The target is a CheY-like chemotaxis protein from Methylobacterium.

Target sequence: MSEPLRVLLVEDEALILMQLEMLLEDAGHLIVGTAMRAEEGVALLLETRPDLVFVDLRLAGDSSGVAVVQSAREIGGITCVFITANSRQLTDELEGAAAVIAKPFSGSVLEDTLAFLEQALRRPPPELAVPHGMRVAPAARESWALMEG

Starting binder: NSDKKEYFLEVLMAFLELMQQSDDPEALKKEFKILEKAMEEVADDPRLRKFYERLRELYEEKVAELEKEEKQ

Predicted complex (target, then binder):
Amino acid sequence: MSEPLRVLLVEDEALILMQLEMLLEDAGHLIVGTAMRAEEGVALLLETRPDLVFVDLRLAGDSSGVAVVQSAREIGGITCVFITANSRQLTDELEGAAAVIAKPFSGSVLEDTLAFLEQALRRPPPELAVPHGMRVAPAARESWALMEG
Amino acid sequence: NSDKKEYFLEVLMAFLELMQQSDDPEALKKEFKILEKAMEEVADDPRLRKFYERLRELYEEKVAELEKEEKQ
């Protein structure tokens, strides 16, 4: 339908990484890289310039996904979404990420998230509602022209 | 067949979720047998086989660690 999203995955839990890989491939998107540490994620971010990054807040080696988000903001044109068990530690601004999804989640939450993000990134405003498991930062709500409820 | 692939993916996703939520090796072994059976029906799909083999490795490692902890 629309062109594939180019997606970078920064996640240190192998099962979550595998789950994301499966769902992205089924949706027809391209995984441009995977990393388990923030510094490797930043290097891949610079190298691949993705459309979308899924990133955990806490990563291997006591590294932080915030570093990945900050680097993506410096490049511009990259949407970051946290997927993390630590979502309550994030303020409404989400450290500059567009959205956050809390762990644990079901496969259907991830499917809904991908469908929503495809519309939000390619043809805002999305027709789909914000998925129940997703919290969206104010700046992204404006960029995506979301209807305020 | 697409029905068999869809069933396999459902079982695989359910097993992935169980692996994240459970530390009961007997529950994991029971559900892994279901996944093995589903894989037999889609054995000619190299993408699905690759996901299955990766998950099998993670499963075997987790069960081995859990059973080592139990003997103490």
């Amino acid at each position: 339908m629309s062109e594939p999203l180019r997606v970078l995955l920064v996640e240190d839990e192998a099962l979550i990484l595998m789950q994301l890989e499966m769902l992205l491939e089924d949706a027809g998107h391209l995984i441009v890289g995977t990393a388990m540490r923030a510094e490797e994620g930043v290097a891949l971010l610079l190298e691949t310039r993705p459309d979308l990054v899924f990133v955990d807040l806490r990563l291997a080696g006591d590294s932080s996904g915030v570093a990945v988000v900050q680097s993506a903001r410096e490049i511009g044109g990259i949407t970051c979404v946290f997927i993390t068990a630590n979502s309550r530690q994030l303020t409404d601004e989400l450290e500059g990420a567009a959205a956050v999804i809390a762990k644990p989640f079901s496969g259907s939450v991830l499917e809904d998230t991908l469908a929503f993000l495809e519309q939000a990134l390619r043809r805002p405003p999305p027709e789909l509602a914000v998925p129940h498991g997703m919290r969206v930062a104010p700046a992204a709500r404006e960029s995506w022209a979301l209807m305020e409820g | 067949n697409s029905d068999k692939k869809e069933y396999f993916l459902e079982v695989l996703m359910a097993f992935l979720e169980l692996m994240q939520q459970s530390d009961d090796p007997e529950a994991l072994k029971k559900e892994f047998k279901i996944l093995e059976k589903a894989m037999e029906e889609v054995a000619d799909d190299p993408r699905l086989r690759k996901f299955y083999e990766r998950l099998r490795e993670l499963y075997e490692e987790k069960v081995a660690e859990l059973e080592k902890e139990e003997k103490q």

Every structure and every effect on binding here is a computer prediction, not a measurement.

## Mutant 1

Q: Which is predicted to bind more strongly, the starting binder or its Met13Ile+Phe51Arg mutant?

A: The mutant, which becomes the running best. In the binder's third helix, Phe51 lay against target Met18, Glu21 and Met22. Arg51 still rests on Met22, hydrogen-bonds to its backbone and forms salt bridges with target Glu25 and Asp26. In the first helix, Ile13 only grazes Met22, giving up methionine's contacts with target Gln19 and Leu23. Charge pairing plausibly outweighs the lost packing, though neither mutation is tested alone.

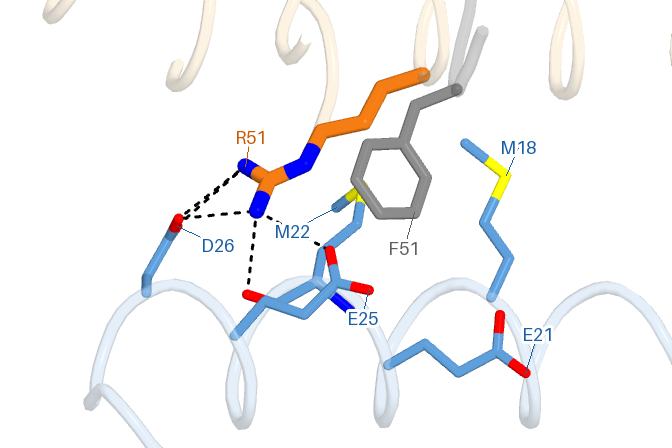
Phe51Arg, with the old side chain gray, the new one orange, and target residues including Met22, Glu25 and Asp26 blue. Here and below, any dashes link polar atoms that lie close in one sampled model; only those that persist from model to model count as bonds in the text.

## Mutant 2

Q: Is Leu18Phe+Lys37Ala+Leu55Ile a predicted improvement or regression in binding?

A: A large regression, with no reliable placement on the target. Binder Leu55 touched target Met18, while binder Leu18 and Lys37 had no lasting contact. The contacts do not single out a cause.

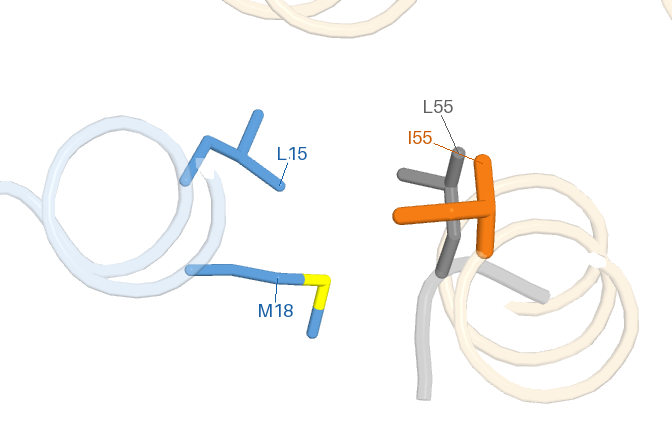
Leu55Ile beside target Leu15 and Met18.

## Mutant 3

Q: Does Ile13Pro+Leu16Ala+Met19His+Leu55Val make the modelled association less stable?

A: Yes, much less, and the binding mode becomes uncertain. Binder Leu16, Met19 and Leu55 together covered target Leu15, Met18, Gln19 and Met22. Proline is a natural suspect, since it disrupts helical hydrogen bonding.

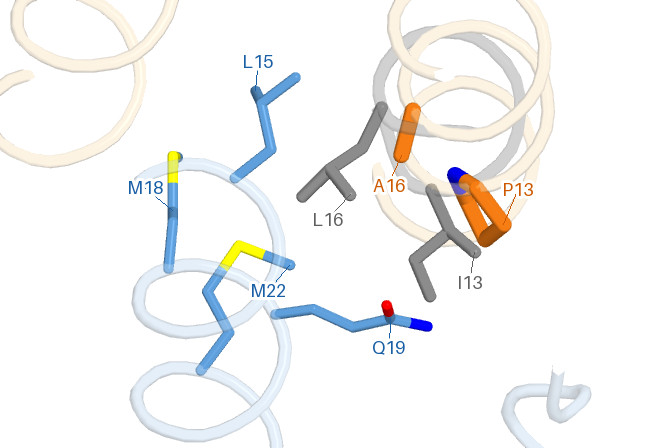
Leu16Ala and Ile13Pro, overlaid on the earlier pose, near target Gln19 and Met22.

## Mutant 4

Q: Is Arg51His+Arg54Lys expected to be a poorer binder than the running best?

A: Yes, far poorer, with no dependable pose. Binder Arg51 paired with target Glu25 and Asp26, while Arg54 paired with Glu21 and leaned on Met18. Histidine is shorter and mostly neutral, and lysine lacks arginine's broad hydrogen-bonding tip, so the salt bridges may suffer.

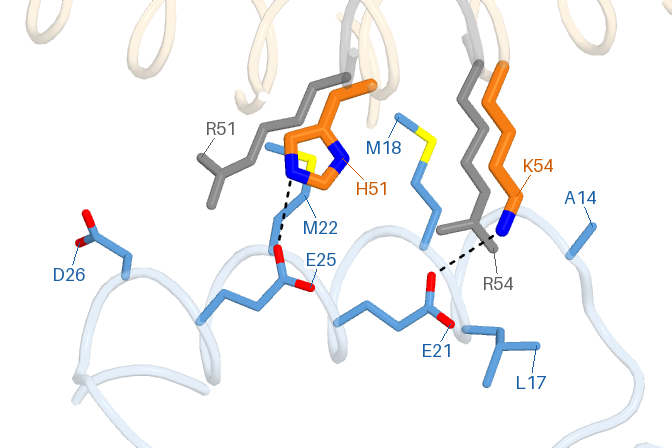
Arg51His and Arg54Lys near target Glu21, Glu25 and Asp26.

## Mutant 5

Q: Is Leu16Trp+Arg47Phe+Arg51Tyr predicted to hurt the interaction?

A: Yes, badly, and no convincing complex emerges. Aromatic rings cannot replace the salt bridges from binder Arg47 to target Asp26, or from Arg51 to Glu25 and Asp26. Tryptophan may also crowd the spot where Leu16 met target Met18 and Gln19.

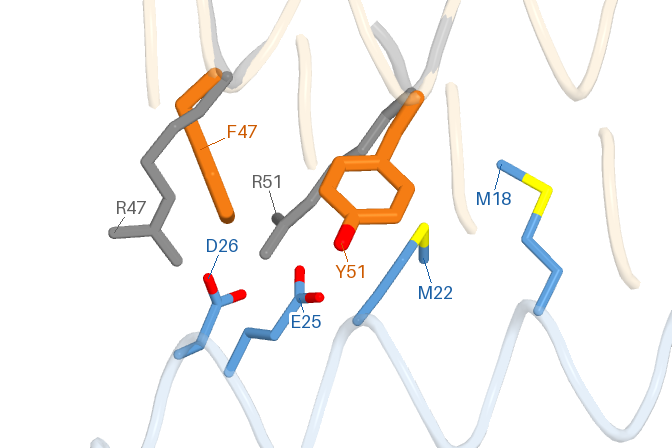
Arg51Tyr and Arg47Phe, overlaid on the earlier pose, near target Glu25 and Asp26.

## Mutant 6

Q: Is predicted complex formation favoured or disfavoured by Met19Asn+Arg51Leu+Leu55Val?

A: Strongly disfavoured, leaving the pose unresolved. Polar asparagine replaces the methionine on target Leu15, leucine removes the charge facing target Glu25 and Asp26, and valine shortens the side chain on target Met18. Any of these could contribute.

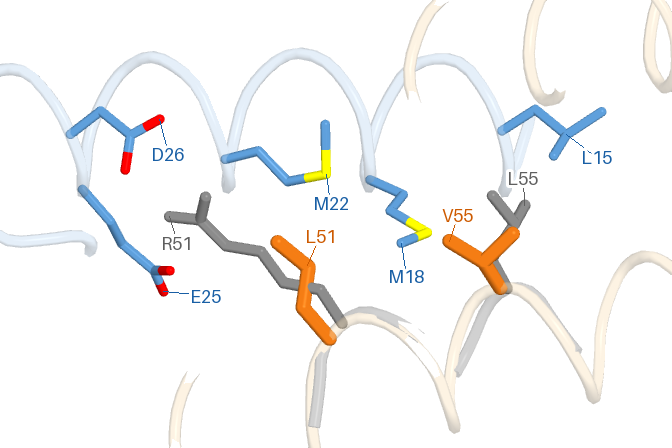
Arg51Leu and Leu55Val, overlaid on the earlier pose, near target Met18, Glu25 and Asp26.

## Mutant 7

Q: Which is predicted to bind more strongly, Glu6Arg+Leu9Phe or the running best?

A: Neither; they look equivalent, and the running best stays. Binder Phe9 covers target Met22, Leu23 and Asp26, where leucine only brushed Asp26, and Ile13 settles against Met22 and Leu23. Position 6, previously free, gains a salt bridge to Asp26, but binder Arg51 loses its own. Gains and losses may cancel.

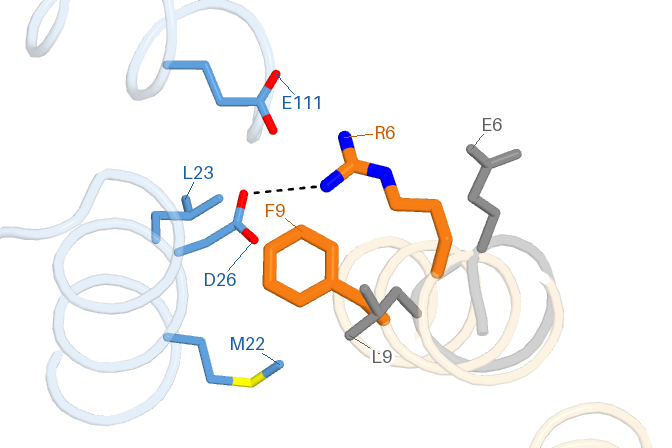
Leu9Phe and Glu6Arg near target Met22, Leu23 and Asp26.

## Mutant 8

Q: For computed binding, is Leu9Phe+Leu48Ala+Arg49Tyr an improvement or a regression?

A: An improvement, and all three mutations carry forward. The contacts do not explain it: Phe9 makes no steady contact, where leucine grazed target Asp26, and binder positions 48 and 49 make none before or after.

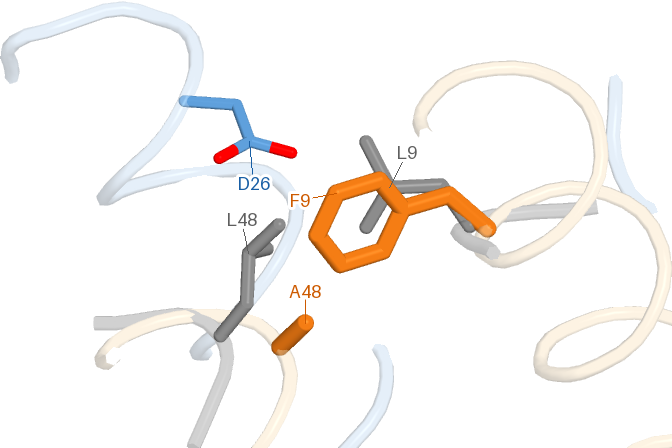
Leu9Phe and Leu48Ala, shown with target Asp26.

## Mutant 9

Q: Does Leu16Phe+Glu17Leu+Gln20Trp lower the predicted stability of the association?

A: Yes, sharply, and the binder finds no trustworthy position. Binder Glu17 hydrogen-bonded to the backbone of target Gly107, and Gln20 to target Gln19. A leucine side chain cannot form such bonds, and the new rings may be too bulky beside target Leu15.

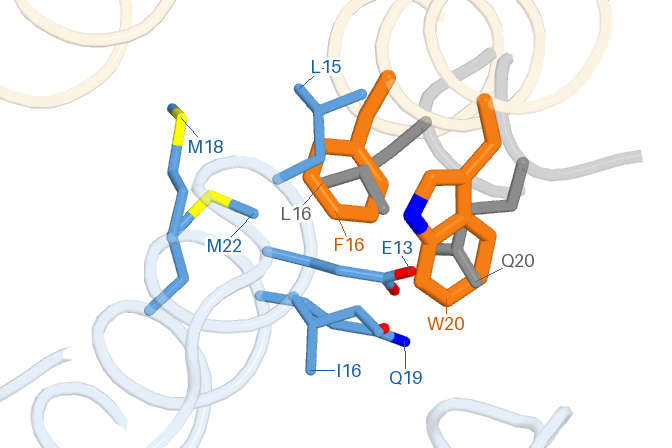
Leu16Phe and Gln20Trp near target Leu15, Met18 and Gln19.

## Mutant 10

Q: Is Leu16Arg+Gln20Asp+Arg54Lys+Leu58Ile modelled as a poorer binder?

A: Yes, much poorer, without a credible pose. Binder Leu16 and Gln20 both touched target Leu15, where burying new charges is probably costly. The contacts of Arg54 with target Glu21 and of Leu58 with target Ala14 and Leu15 are also at stake.

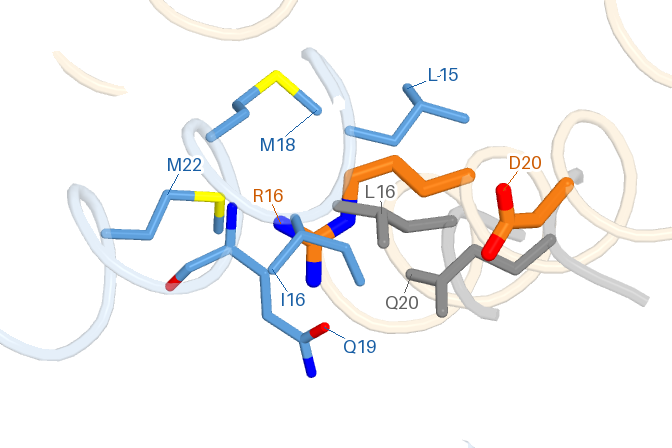
Leu16Arg and Gln20Asp near target Leu15, Met18 and Gln19.

## Mutant 11

Q: Is Glu6Arg+Leu16Ala+Glu17Asp+Glu57Ala expected to hurt the interaction?

A: No, it should help, and it becomes the running best. Ala16 gives up target Leu15 and Met18 but keeps Gln19. Asp17 retains the backbone bond to target Gly107, adds a hydrogen bond to Gln19 and touches Ser106. Arg6 pairs with target Asp26, which binder Arg47 and Arg51 release. Position 57 remains out of contact.

Binder Phe9 now lies on target Met22, Leu23 and Asp26, while binder Gln20 leaves Leu15 and sits against target Ile16, Pro104 and Phe105. Shorter side chains at 16 and 17 may let the first helix settle closer to the target's loop.

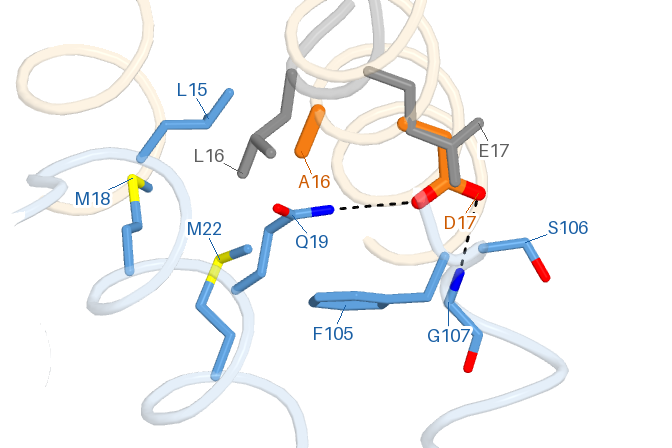
Leu16Ala and Glu17Asp near target Gln19, Ser106 and Gly107.

## Mutant 12

Q: Does the prediction favour or disfavour complex formation with Gln20Glu+Arg54Ala+Leu58Gln?

A: It heavily disfavours it, and the pose is in doubt. Binder Gln20 hydrogen-bonded to target Gln19 and the Phe105 backbone, and glutamate lacks its donor group. Ala54 cannot pair with target Glu21, and polar Gln58 probably suits target Ala14 and Leu15 poorly.

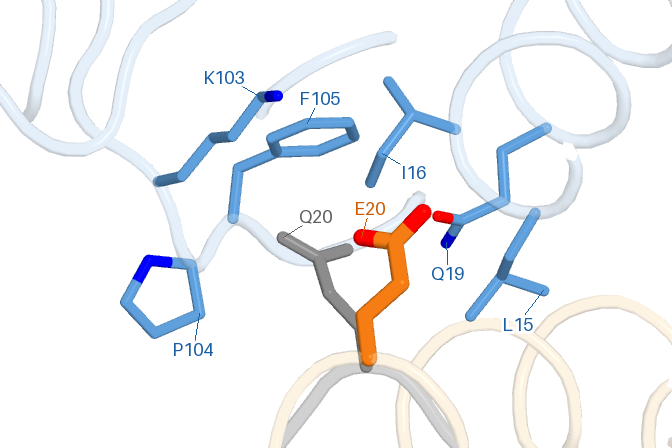
Gln20Glu, overlaid on the earlier pose, near target Gln19, Pro104 and Phe105.

## Mutant 13

Q: Which has the stronger predicted binding, Leu18Phe+Met19Leu+Gln21Glu or the running best?

A: The running best, by far; the mutant has no reliable pose. Binder Met19 rested on target Leu15, and Gln21 skimmed the target's Pro104–Ser106 loop. Leu18Phe also featured in mutant 2 and might disturb the binder's fold, but the contacts leave the cause open.

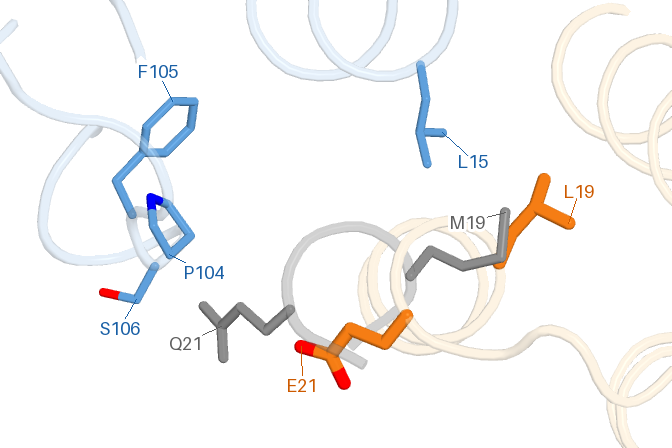
Met19Leu and Gln21Glu near target Leu15, Pro104, Phe105 and Ser106.

## Mutant 14

Q: Is Arg6Lys+Gln21Leu+Leu58Arg an improvement or a regression in modelled binding?

A: A steep regression, with placement uncertain. Lys6 could in principle still pair with target Asp26, and binder Gln21 hardly met the target's loop. The likelier problem is a charge at position 58, against nonpolar target Ala14 and Leu15.

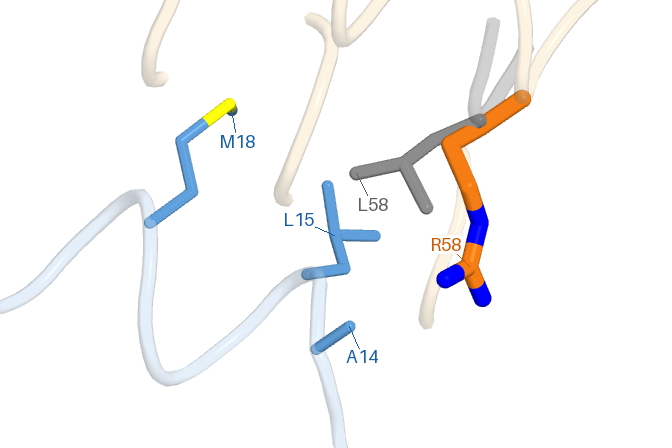
Leu58Arg near target Ala14, Leu15 and Met18.

## Mutant 15

Q: Is the association predicted to be less stable with Arg6Lys+Gln20Val+Leu55Ser?

A: Yes, far less, and no clear binding mode remains. Lys6 keeps its charge, but Val20 cannot make glutamine's hydrogen bonds to target Gln19 and Phe105. Small, polar Ser55 probably leaves target Met18 poorly covered.

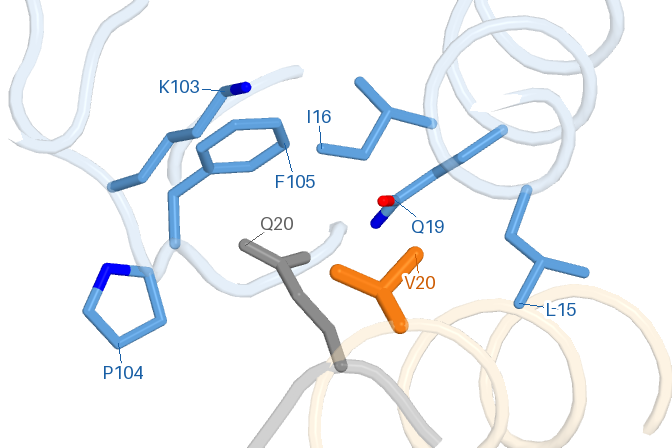
Gln20Val near target Ile16, Gln19 and Phe105.

## Mutant 16

Q: Does Arg51Lys+Arg54His+Leu55Phe+Leu58Ile give a poorer binder in the prediction?

A: Yes, a much poorer one, with no firm pose. Both arginines bridging to target Glu25 and Glu21 are replaced, as are the leucines on target Met18, Ala14 and Leu15. Weaker charge pairing or crowding by Phe55 could be responsible.

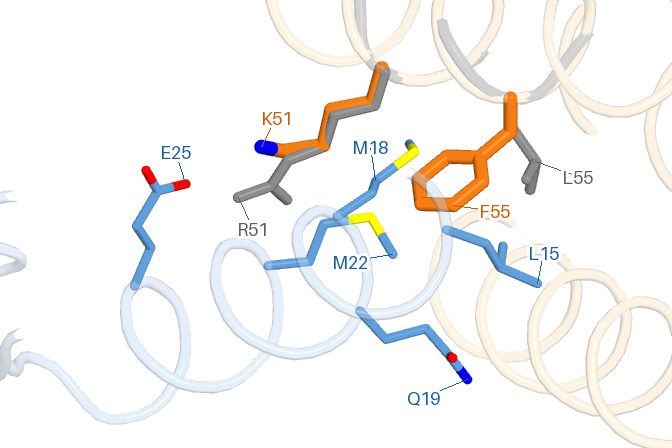
Arg51Lys and Leu55Phe, overlaid on the earlier pose, near target Met18, Met22 and Glu25.

## Mutant 17

Q: Is Ala16Phe+Arg51Met likely to harm the computed interaction?

A: Yes, severely, and the complex cannot be placed with confidence. Met51 might preserve packing on target Met22, but not the salt bridge to Glu25. Phe16 may not fit where alanine sat against target Gln19.

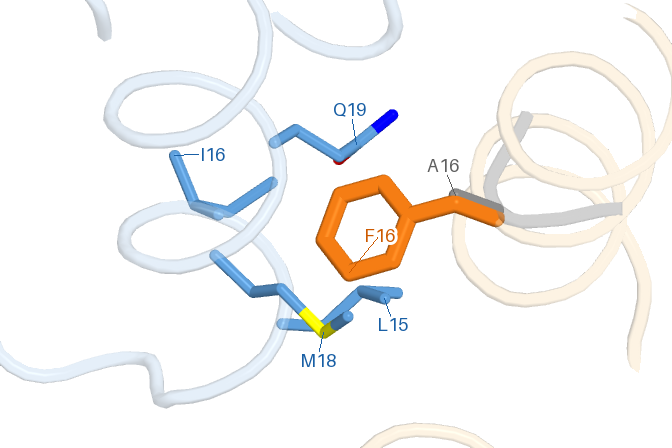
Ala16Phe, overlaid on the earlier pose, near target Leu15, Met18 and Gln19.

## Mutant 18

Q: Is modelled complex formation favoured or disfavoured by Tyr7Arg+Leu55Ile+Leu58Ile?

A: Favoured, and all three are kept. Like the leucines before them, Ile55 touches target Met18 and Ile58 touches Ala14 and Leu15. Binder Arg51 now also reaches Met18, while position 7 stays out of contact. A subtly better fit is possible, but the credit cannot be divided. Both isoleucines appeared in earlier losing mutants, so a losing combination need not condemn each mutation in it.

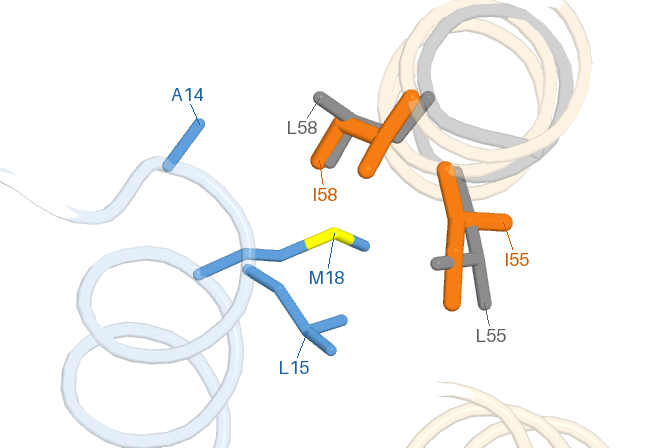
Leu58Ile and Leu55Ile near target Ala14, Leu15 and Met18.

## The overall best

Mutant 18, which builds on mutants 1, 8 and 11, is the best design. It is predicted to bind far better than the starting binder, with a confidently modelled interface.

Final binder: NSDKKRRFFEVLIAFADLMQQSDDPEALKKEFKILEKAMEEVADDPRAYKRYERIRAIYEEKVAELEKEEKQ

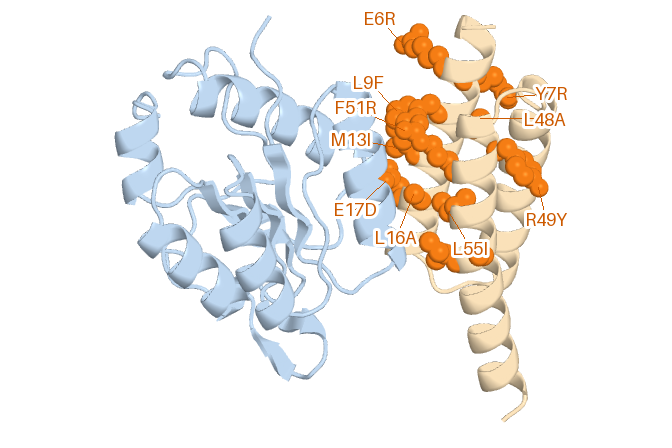
The final complex, with the target pale blue, the binder pale orange and side chains that differ from the start as orange spheres.

## What the target wants

The predictions favour nonpolar cover along the target's helix: binder Phe9, Leu12 and Ile13 over target Met22 and Leu23, Met19 on Leu15, Ile55 on Met18, and Ile58 on Ala14 and Leu15. Beside that strip, they favour arginines at binder positions 51 and 54, which lie across the target's methionines and pair with its Glu25 and Glu21.

Toward the target's loop, they favour a small residue at binder position 16, next to target Gln19, and hydrogen-bonding partners beyond it: Asp17 for the Gly107 backbone, and Gln20 for Gln19 and the Phe105 backbone.

They argue against proline in the first helix, aromatic or charged residues at binder position 16, polar residues at 19, 55 or 58, and replacing Gln20, Arg51 or Arg54. Every mutant combined several mutations, so these preferences are inferred from combinations.